# Fitting a two-helix binder to an aphid protein

A tyrosine sits on a long loop between helices of our target, a DUF4806 domain-containing protein from aphids (Aphidinae). It offers a binder both an aromatic ring to lean on and a backbone to hydrogen-bond with. The helices around it mix greasy side chains with charged ones.

The target sequence is: MAQRMEIIESRLENIPSYDISNFNNNDSSLIDRDFNISLDNLIDLEIFEEKISGSKEFRTQLVNKLSYIGGKHVKAMVKRVMGKLFKDELLKDFSYTGKKGKKKFCSLGCTSVIFDAVKKQNKFQNSSQNEMEEIIKYVLAQAPFNLKRISDKNFSA

The starting design, an 84-residue minibinder, is: GGKKKKKSKKEKLIEKLEEQMETFFEALIKYIYNLQRSLNEIKKSGENNEKLIKKLIIEIEFAKRFAKRSLKKFKEAIEFVEKL

Here is the predicted structure of the unmutated complex.
């Protein structure tokens, strides 16, 4: 039993380590310039979450890049930001508070990033968190329906 | 500890956690190895792909951090069950 864990630790140790401290200081390319972030699975999401919590530079650049998306009003901006970050295949497994066996969206670092990105817009700096939360709930609720429409087309024969 | 035939509910839960751990890390380590292979292929190609190389290096490093954190969580879960 302890042998299994030691084998896993050894395999992780054999993976080369890289010094990334200079990347944050010398290069703003931590975020893909075409915003190709579209997360579609839990492993990619968890690694992305690790970057948010483990690098203030990454988080700051992410907030700045998402803030550039902008929008006519808060609802439009939140929907656009959510669409850039996540695919419906991932979102379908979430609810905002994690009810009925779904994963909890509100505890993600991405959630606080979204709030900060919206509030970085001068015209939205006083937006209520409740307003943004209701929009996120709406987007999460739509994900299964978006996928079902595609599936129903495939099964209509 | 050294009791045969006496798999308690606790021991069965620990075995399940260890099986989940092995399945999880087999997938995650394979994912990291595939990133390293892509990195090595790009370096060998001689193409000027500095941004892609940096992106892959960052992804590998944070995938390793996630793997280390996940292993710590599995250890804590097994230890918690052992206390029950």
């Amino acid at each position: 039993m302890a042998q299994r864990m030691e084998i896993i630790e050894s395999r992780l140790e054999n993976i080369p380590s890289y010094d990334i401290s200079n990347f944050n200081n010398n290069d703003s390319s931590l975020i893909d310039r075409d915003f190709n972030i579209s997360l579609d699975n839990l492993i990619d999401l968890e690694i992305f979450e690790e970057k948010i919590s483990g690098s203030k530079e990454f988080r700051t650049q992410l907030v700045n890049k998402l803030s550039y998306i902008g929008g006519k009003h808060v609802k439009a901006m939140v929907k656009r930001v959510m669409g850039k970050l996540f695919k419906d295949e991932l979102l379908k497994d979430f609810s905002y508070t994690g009810k009925k066996g779904k994963k909890k969206f509100c505890s993600l670092g991405c959630t606080s990033v979204i709030f900060d990105a919206v509030k970085k817009q001068n015209k939205f700096q006083n937006s209520s968190q409740n307003e943004m939360e209701e929009i996120i709930k709406y987007v999460l609720a739509q994900a299964p329906f978006n996928l079902k429409r595609i599936s129903d087309k495939n099964f209509s024969a | 500890g050294g009791k045969k035939k006496k798999k308690s509910k606790k021991e069965k839960l620990i075995e399940k956690l260890e099986e989940q751990m092995e399945t999880f890390f087999e997938a995650l380590i394979k994912y990291i190895y595939n990133l390293q292979r892509s990195l090595n292929e790009i370096k060998k190609s001689g193409e000027n792909n500095e941004k892609l190389i940096k992106k892959l290096i960052i992804e590998i490093e944070f995938a390793k951090r996630f793997a280390k954190r996940s292993l710590k969580k599995f250890k804590e879960a097994i230890e918690f069950v052992e206390k029950l």

The binder's two helices meet the target's first helix, the loop carrying that tyrosine, Tyr18, and a later helix around Ile47. Each candidate alters the best binder so far, called the parent. However plausible they look, all the structures and binding effects here are computed predictions, not measurements.

1. Binder Glu22 forms a salt bridge with target Arg4, while binder Gln36 grazes the tyrosine's loop. Is leucine in place of Glu22, with methionine in place of Gln36, bad news for binding? Yes, the prediction is far worse. No reliable complex emerges. Leucine cannot pair with arginine's charge, which may contribute, but either substitution could be responsible.

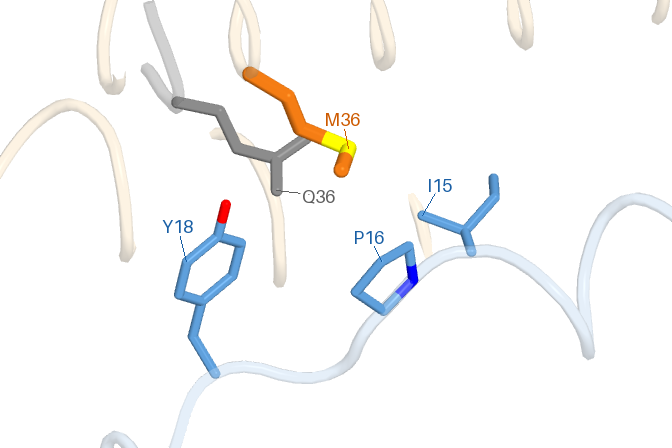
Methionine in place of Gln36 near target Ile15, Pro16 and Tyr18, with the old side chain gray, the new one orange and target residues blue. In every panel, a dashed line is a polar contact in that particular model; the description keeps to bonds found in a majority of the models.

2. Binder Glu59 pairs with target Lys51 but lies near the like charge of target Asp44. What is the expected effect of alanine in place of Glu59? It should greatly diminish binding. The binder's placement becomes uncertain, suggesting that the salt bridge is worth more than any relief from repulsion.

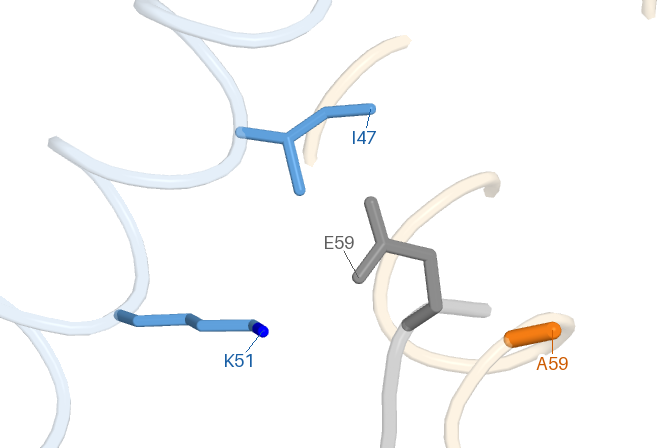
Alanine in place of Glu59, beside target Ile47 and Lys51.

3. Binder Phe62 rests against target Ile20, Glu50, Lys51 and Gly54. Does isoleucine in place of Phe62 make a stronger binder than the parent? No, it is predicted to be much weaker, with no convincing bound arrangement. A shorter, branched side chain probably cannot span the target's loop and helix as the ring does.

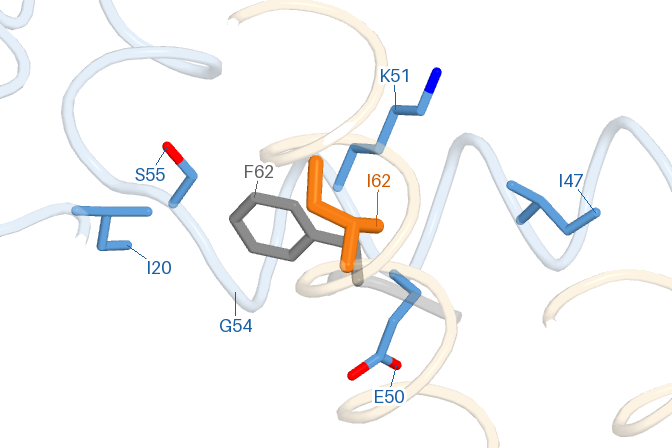
Isoleucine in place of Phe62, with target Ile20, Glu50, Lys51 and Gly54.

4. Binder Tyr31 touches target Ile47 and hydrogen-bonds to Asp44, while binder Glu22 pairs with target Arg4. What do phenylalanine in place of Tyr31 and aspartate in place of Glu22 do to affinity? They lower it in the model, and the docking becomes unreliable. The missing hydroxyl may matter, though this candidate cannot separate it from the shortened acid.

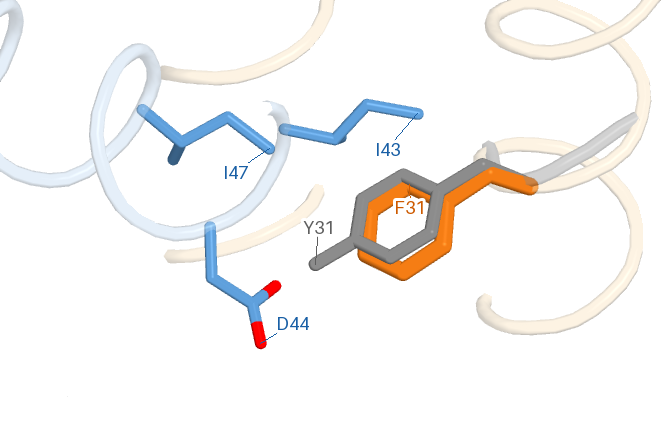
Phenylalanine in place of Tyr31, near target Ile43, Asp44 and Ile47.

5. Binder Met21 lies against target Met5 and Ile8, and binder Phe66 against target Glu46 and Ile47. Does binding suffer with threonine in place of Met21 and isoleucine in place of Phe66? Yes, severely, according to the prediction, which finds no dependable fit. Both newcomers branch close to the backbone, a shape less suited to helices, and either might disturb the packing.

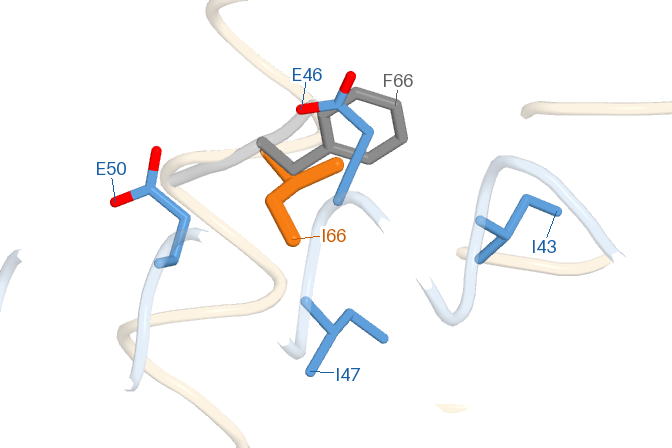
Isoleucine in place of Phe66, with target Ile43, Glu46, Ile47 and Glu50.

6. Binder Glu18 touches target Met1, and binder Glu19 only brushes target Arg4. What should we expect from aspartate in place of Glu18 and leucine in place of Glu19? Binding is expected to improve, and this becomes the parent. Asp18 keeps its contact and adds a salt bridge to target Arg4. Leu19 makes no lasting target contact but might stabilize its helix, so either could deserve the credit.

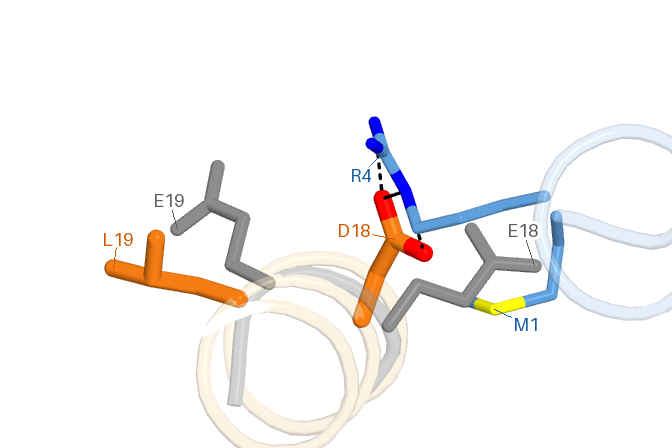
Aspartate in place of Glu18 and leucine in place of Glu19, near target Met1 and Arg4.

7. Binder Leu28 skims target Ile43 and Ile47, while binder Arg65 leans on target Glu50. Is a candidate with isoleucine in place of Leu28 and histidine in place of Arg65 stronger than the parent? No, its computed binding is far weaker. Its position is unresolved too. Losing a long, positive side chain beside a target acid is one possible cause, and the branching of Ile28 is another.

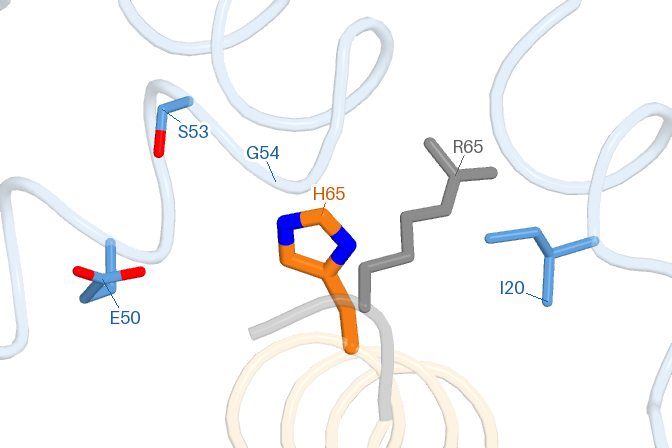
Histidine in place of Arg65, with target Ile20, Glu50, Ser53 and Gly54.

8. Binder Ile57 contacts target Tyr18 and Phe23, and binder Leu71 contacts target Ile8 and Glu9. How does affinity respond to glutamine in place of Ile57 and histidine in place of Leu71? It is predicted to rise, and both are carried forward. Gln57 keeps only the tyrosine contact. His71 adds packing against target Met5 and Leu12 and hydrogen-bonds to the Met5 backbone. Both sites seem to accept polar side chains, though neither substitution is tested alone.

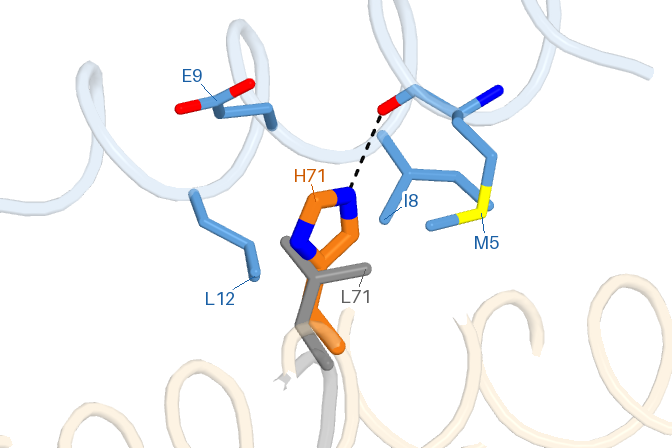
Histidine in place of Leu71, among target Met5, Ile8, Glu9 and Leu12.

9. Binder His71 now nestles against the target's first helix, while binder Phe24 has no regular target partner. Are aspartate in place of His71 and methionine in place of Phe24 bad news? Yes, very bad news for predicted binding. No trustworthy complex forms. An acid beside target Glu9 may be repelled, although losing the Phe24 ring could also unsettle the binder.

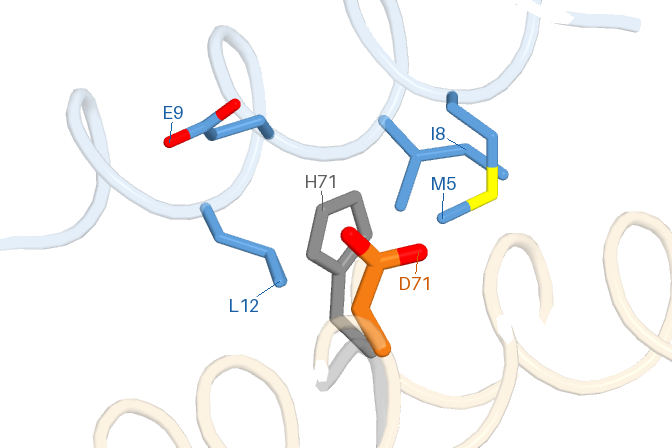
Aspartate in place of His71, overlaid on the parent's pose with target Met5, Ile8, Glu9 and Leu12.

10. Binder Ile29 sits against target Arg11 and Leu12. What effect is expected from phenylalanine in place of Ile29? Essentially none, so the parent stays. The ring also reaches target Ile8 and Ile15, but binder Gln36 and Leu39 lose contacts with the target's loop. The gains and losses may cancel.

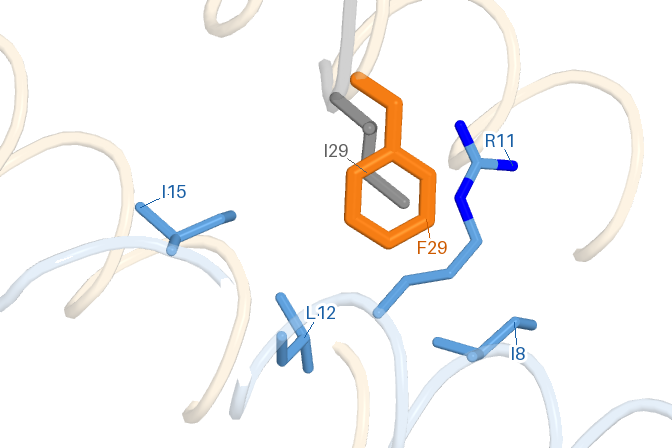
Phenylalanine in place of Ile29, with target Ile8, Arg11, Leu12 and Ile15.

11. Binder Lys64 hydrogen-bonds to target Ser17 and the Ile15 backbone, while binder Lys54 has no consistent contact in this parent. Do arginine in place of Lys54 and aspartate in place of Lys64 make a stronger binder? No, it is modelled as weaker. Arg54 gains a salt bridge to target Asp27, but Asp64 merely touches target Ile15. The lost hydrogen bonds to the loop probably outweigh the new pairing.

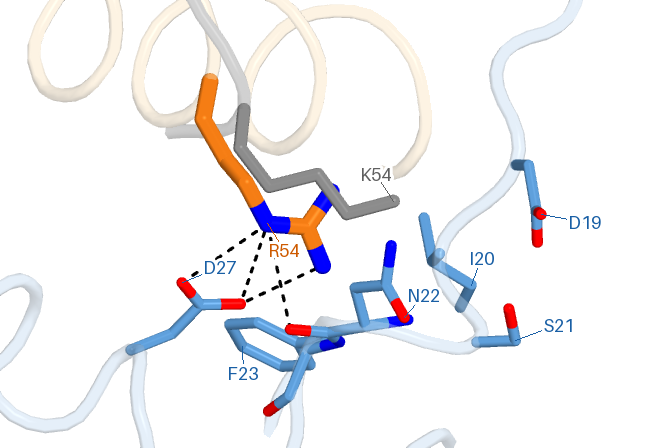
Arginine in place of Lys54, near target Ile20, Asn22, Phe23 and Asp27.

12. Binder Ile29 meets target Arg11 and Leu12, and binder Ile60 meets target Tyr18. What happens to affinity with asparagine in place of Ile29 and threonine in place of Ile60? Predicted affinity falls sharply, and the binder finds no clear seat. Both substitutions put polar groups where greasy surfaces met, and either could spoil the fit.

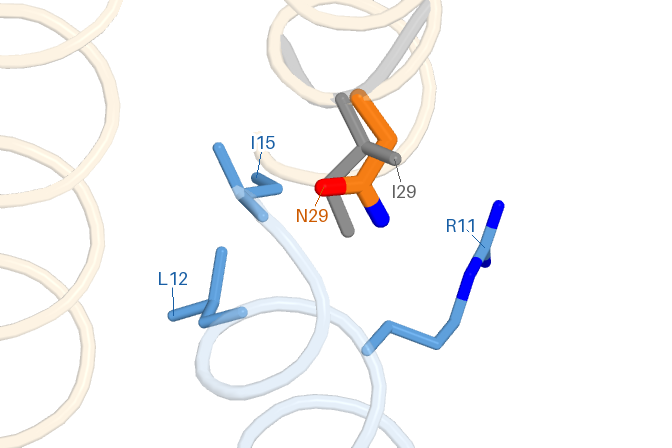
Asparagine in place of Ile29, overlaid on the parent's pose with target Arg11, Leu12 and Ile15.

13. Binder Met21 touches target Arg4, Met5 and Ile8, and binder Glu22 pairs with that arginine. Is there harm in leucine in place of Met21 with aspartate in place of Glu22? No, the predicted effect is neither good nor bad, and the parent is kept. Leu21 has the same partners and Asp22 retains the salt bridge, so preserving each position's chemistry appears sufficient.

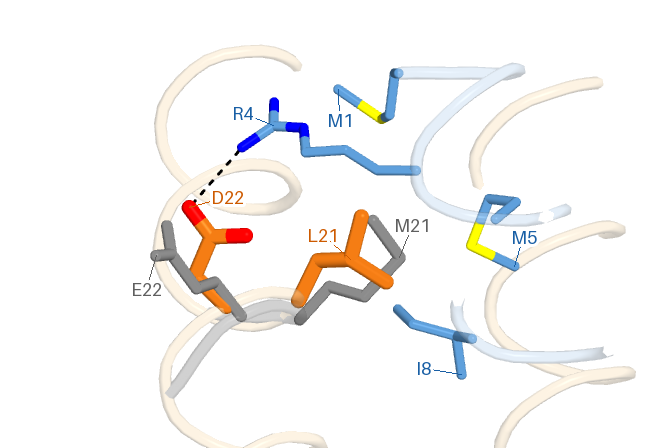
Leucine in place of Met21 and aspartate in place of Glu22, with target Met1, Arg4, Met5 and Ile8.

14. Binder Ala67 tucks against target Leu12. How is tyrosine in place of Ala67 expected to affect binding? It should diminish it drastically. The model gives no credible complex, most likely because a large ring cannot fit where a methyl group lets the helices approach closely.

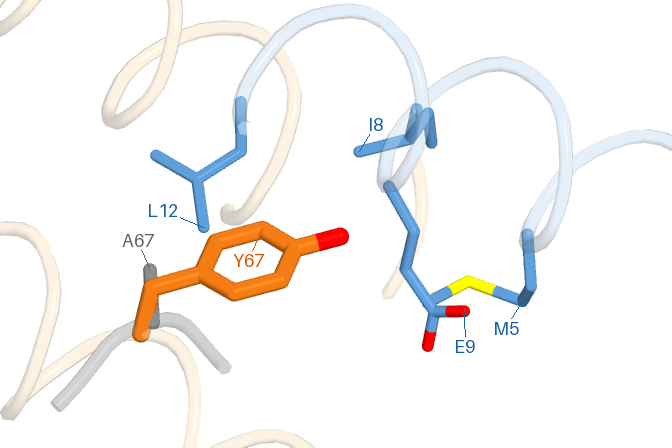
Tyrosine in place of Ala67, with target Met5, Ile8, Glu9 and Leu12.

15. Binder Tyr31 rests on target Ile47, and binder Ala67 on target Leu12. Does glutamine in place of Tyr31, with isoleucine in place of Ala67, beat the parent? No, predicted binding is far weaker, and the bound geometry is uncertain. Lost aromatic packing, crowding at position 67, or both could explain it.

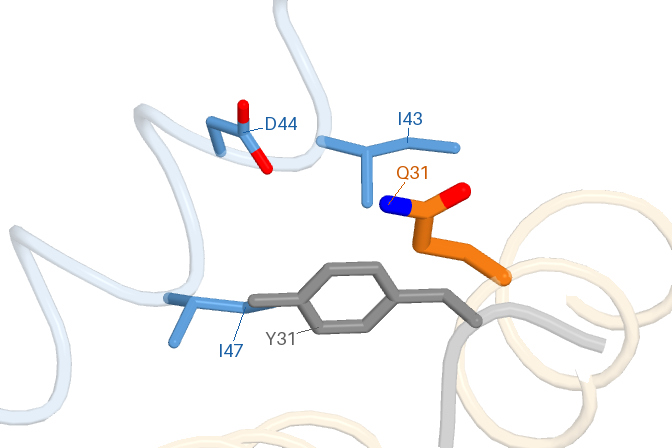
Glutamine in place of Tyr31, near target Ile43, Asp44 and Ile47.

16. Binder Asp18 engages target Met1 and Arg4, and binder His71 hydrogen-bonds to the backbone of target Met5. What do glutamate in place of Asp18 and leucine in place of His71 do to affinity? Nothing meaningful: computed affinity holds steady, and the parent remains. Glu18 also pairs with target Arg4, while Leu71 packs without the hydrogen bond. This candidate differs from the start only by Leu19 and Gln57, hinting that one or both contribute to the earlier gains in ways the contacts do not explain.

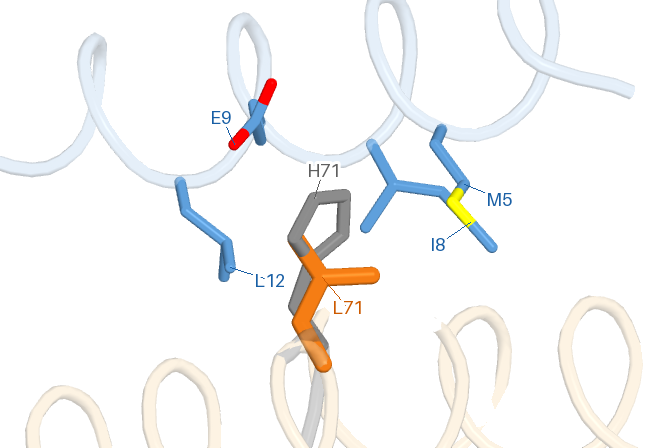
Leucine in place of His71, among target Met5, Ile8, Glu9 and Leu12.

17. Binder Glu22 pairs with target Arg4, and binder Ile78 touches target Met1 and Met5. Are tyrosine in place of Glu22 and proline in place of Ile78 bad for binding? Yes, the prediction is much worse. Tyr22 touches the arginine without a salt bridge, and Pro78 keeps only target Met1. Proline also tends to break helices, so both substitutions may carry a cost.

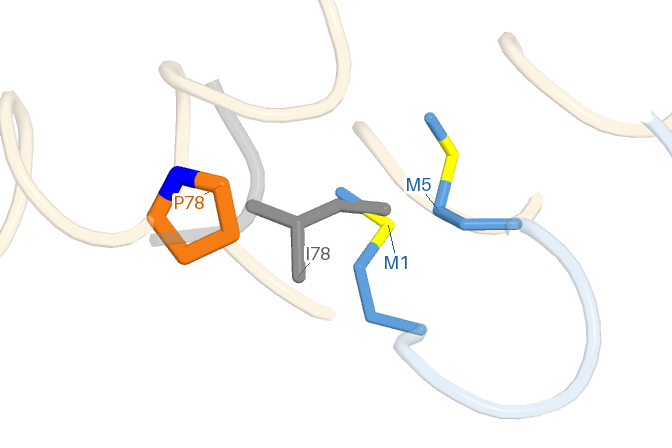
Proline in place of Ile78, beside target Met1 and Met5.

18. Binder Phe66 lies across target Glu46, Ile47 and Glu50. What is the expected effect of alanine in place of Phe66? It is expected to enhance binding, and the substitution is kept. Ala66 still touches target Glu46 and Ile47, while binder Phe24 now reaches target Leu42, Ile43 and Glu46. Removing the bulky ring apparently lets this target helix settle against the binder's first helix.

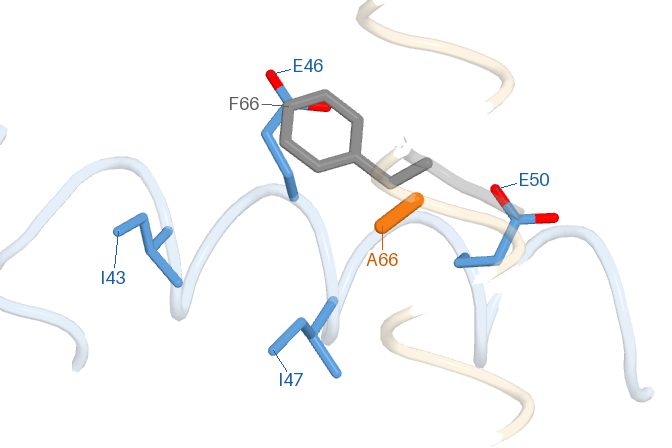
Alanine in place of Phe66, with target Ile43, Glu46, Ile47 and Glu50.

That candidate is the best overall, with a confidently modelled interface and far better predicted binding than the start. It carries Asp18, Leu19, Gln57, Ala66 and His71.

Its sequence is: GGKKKKKSKKEKLIEKLDLQMETFFEALIKYIYNLQRSLNEIKKSGENNEKLIKKLQIEIEFAKRAAKRSHKKFKEAIEFVEKL

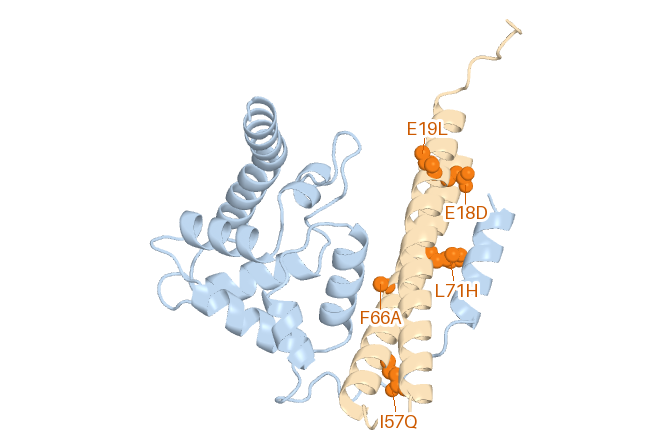
The final complex, with the target pale blue, the binder pale orange and side chains that differ from the start as orange spheres.

So what does this target want? Along its first helix, the predictions favor a greasy binder surface: methionine or leucine at 21, Phe25, isoleucine or phenylalanine at 29, and Ile78, with a small alanine at 67. Acids at binder positions 18, 22 and 26 meet target Arg4 and Arg11, and position 71 accepts histidine or leucine.

At the target's Tyr18 loop, the favored designs keep binder Leu39 and Ile60 against the tyrosine, with binder Glu61 and Lys64 hydrogen-bonding to the loop's backbone. Binder Phe62 links this loop to the later helix. There the predictions favor Tyr31 against target Ile47, Glu59 opposite target Lys51, arginines at 65 and 69 beside the target's acids, and alanine at 66.

The clearest things to avoid, each predicted to be costly on its own, are removing the acid at 59, trading the ring at 62 for isoleucine and putting a large ring at 67. Paired substitutions also caution against acids at 64 or 71, polar residues at 29 or 60, losing the charge at 22 and proline at 78. Size has to be judged site by site: the predictions favor a ring at 62 and, just one helical turn away at 66, a methyl group.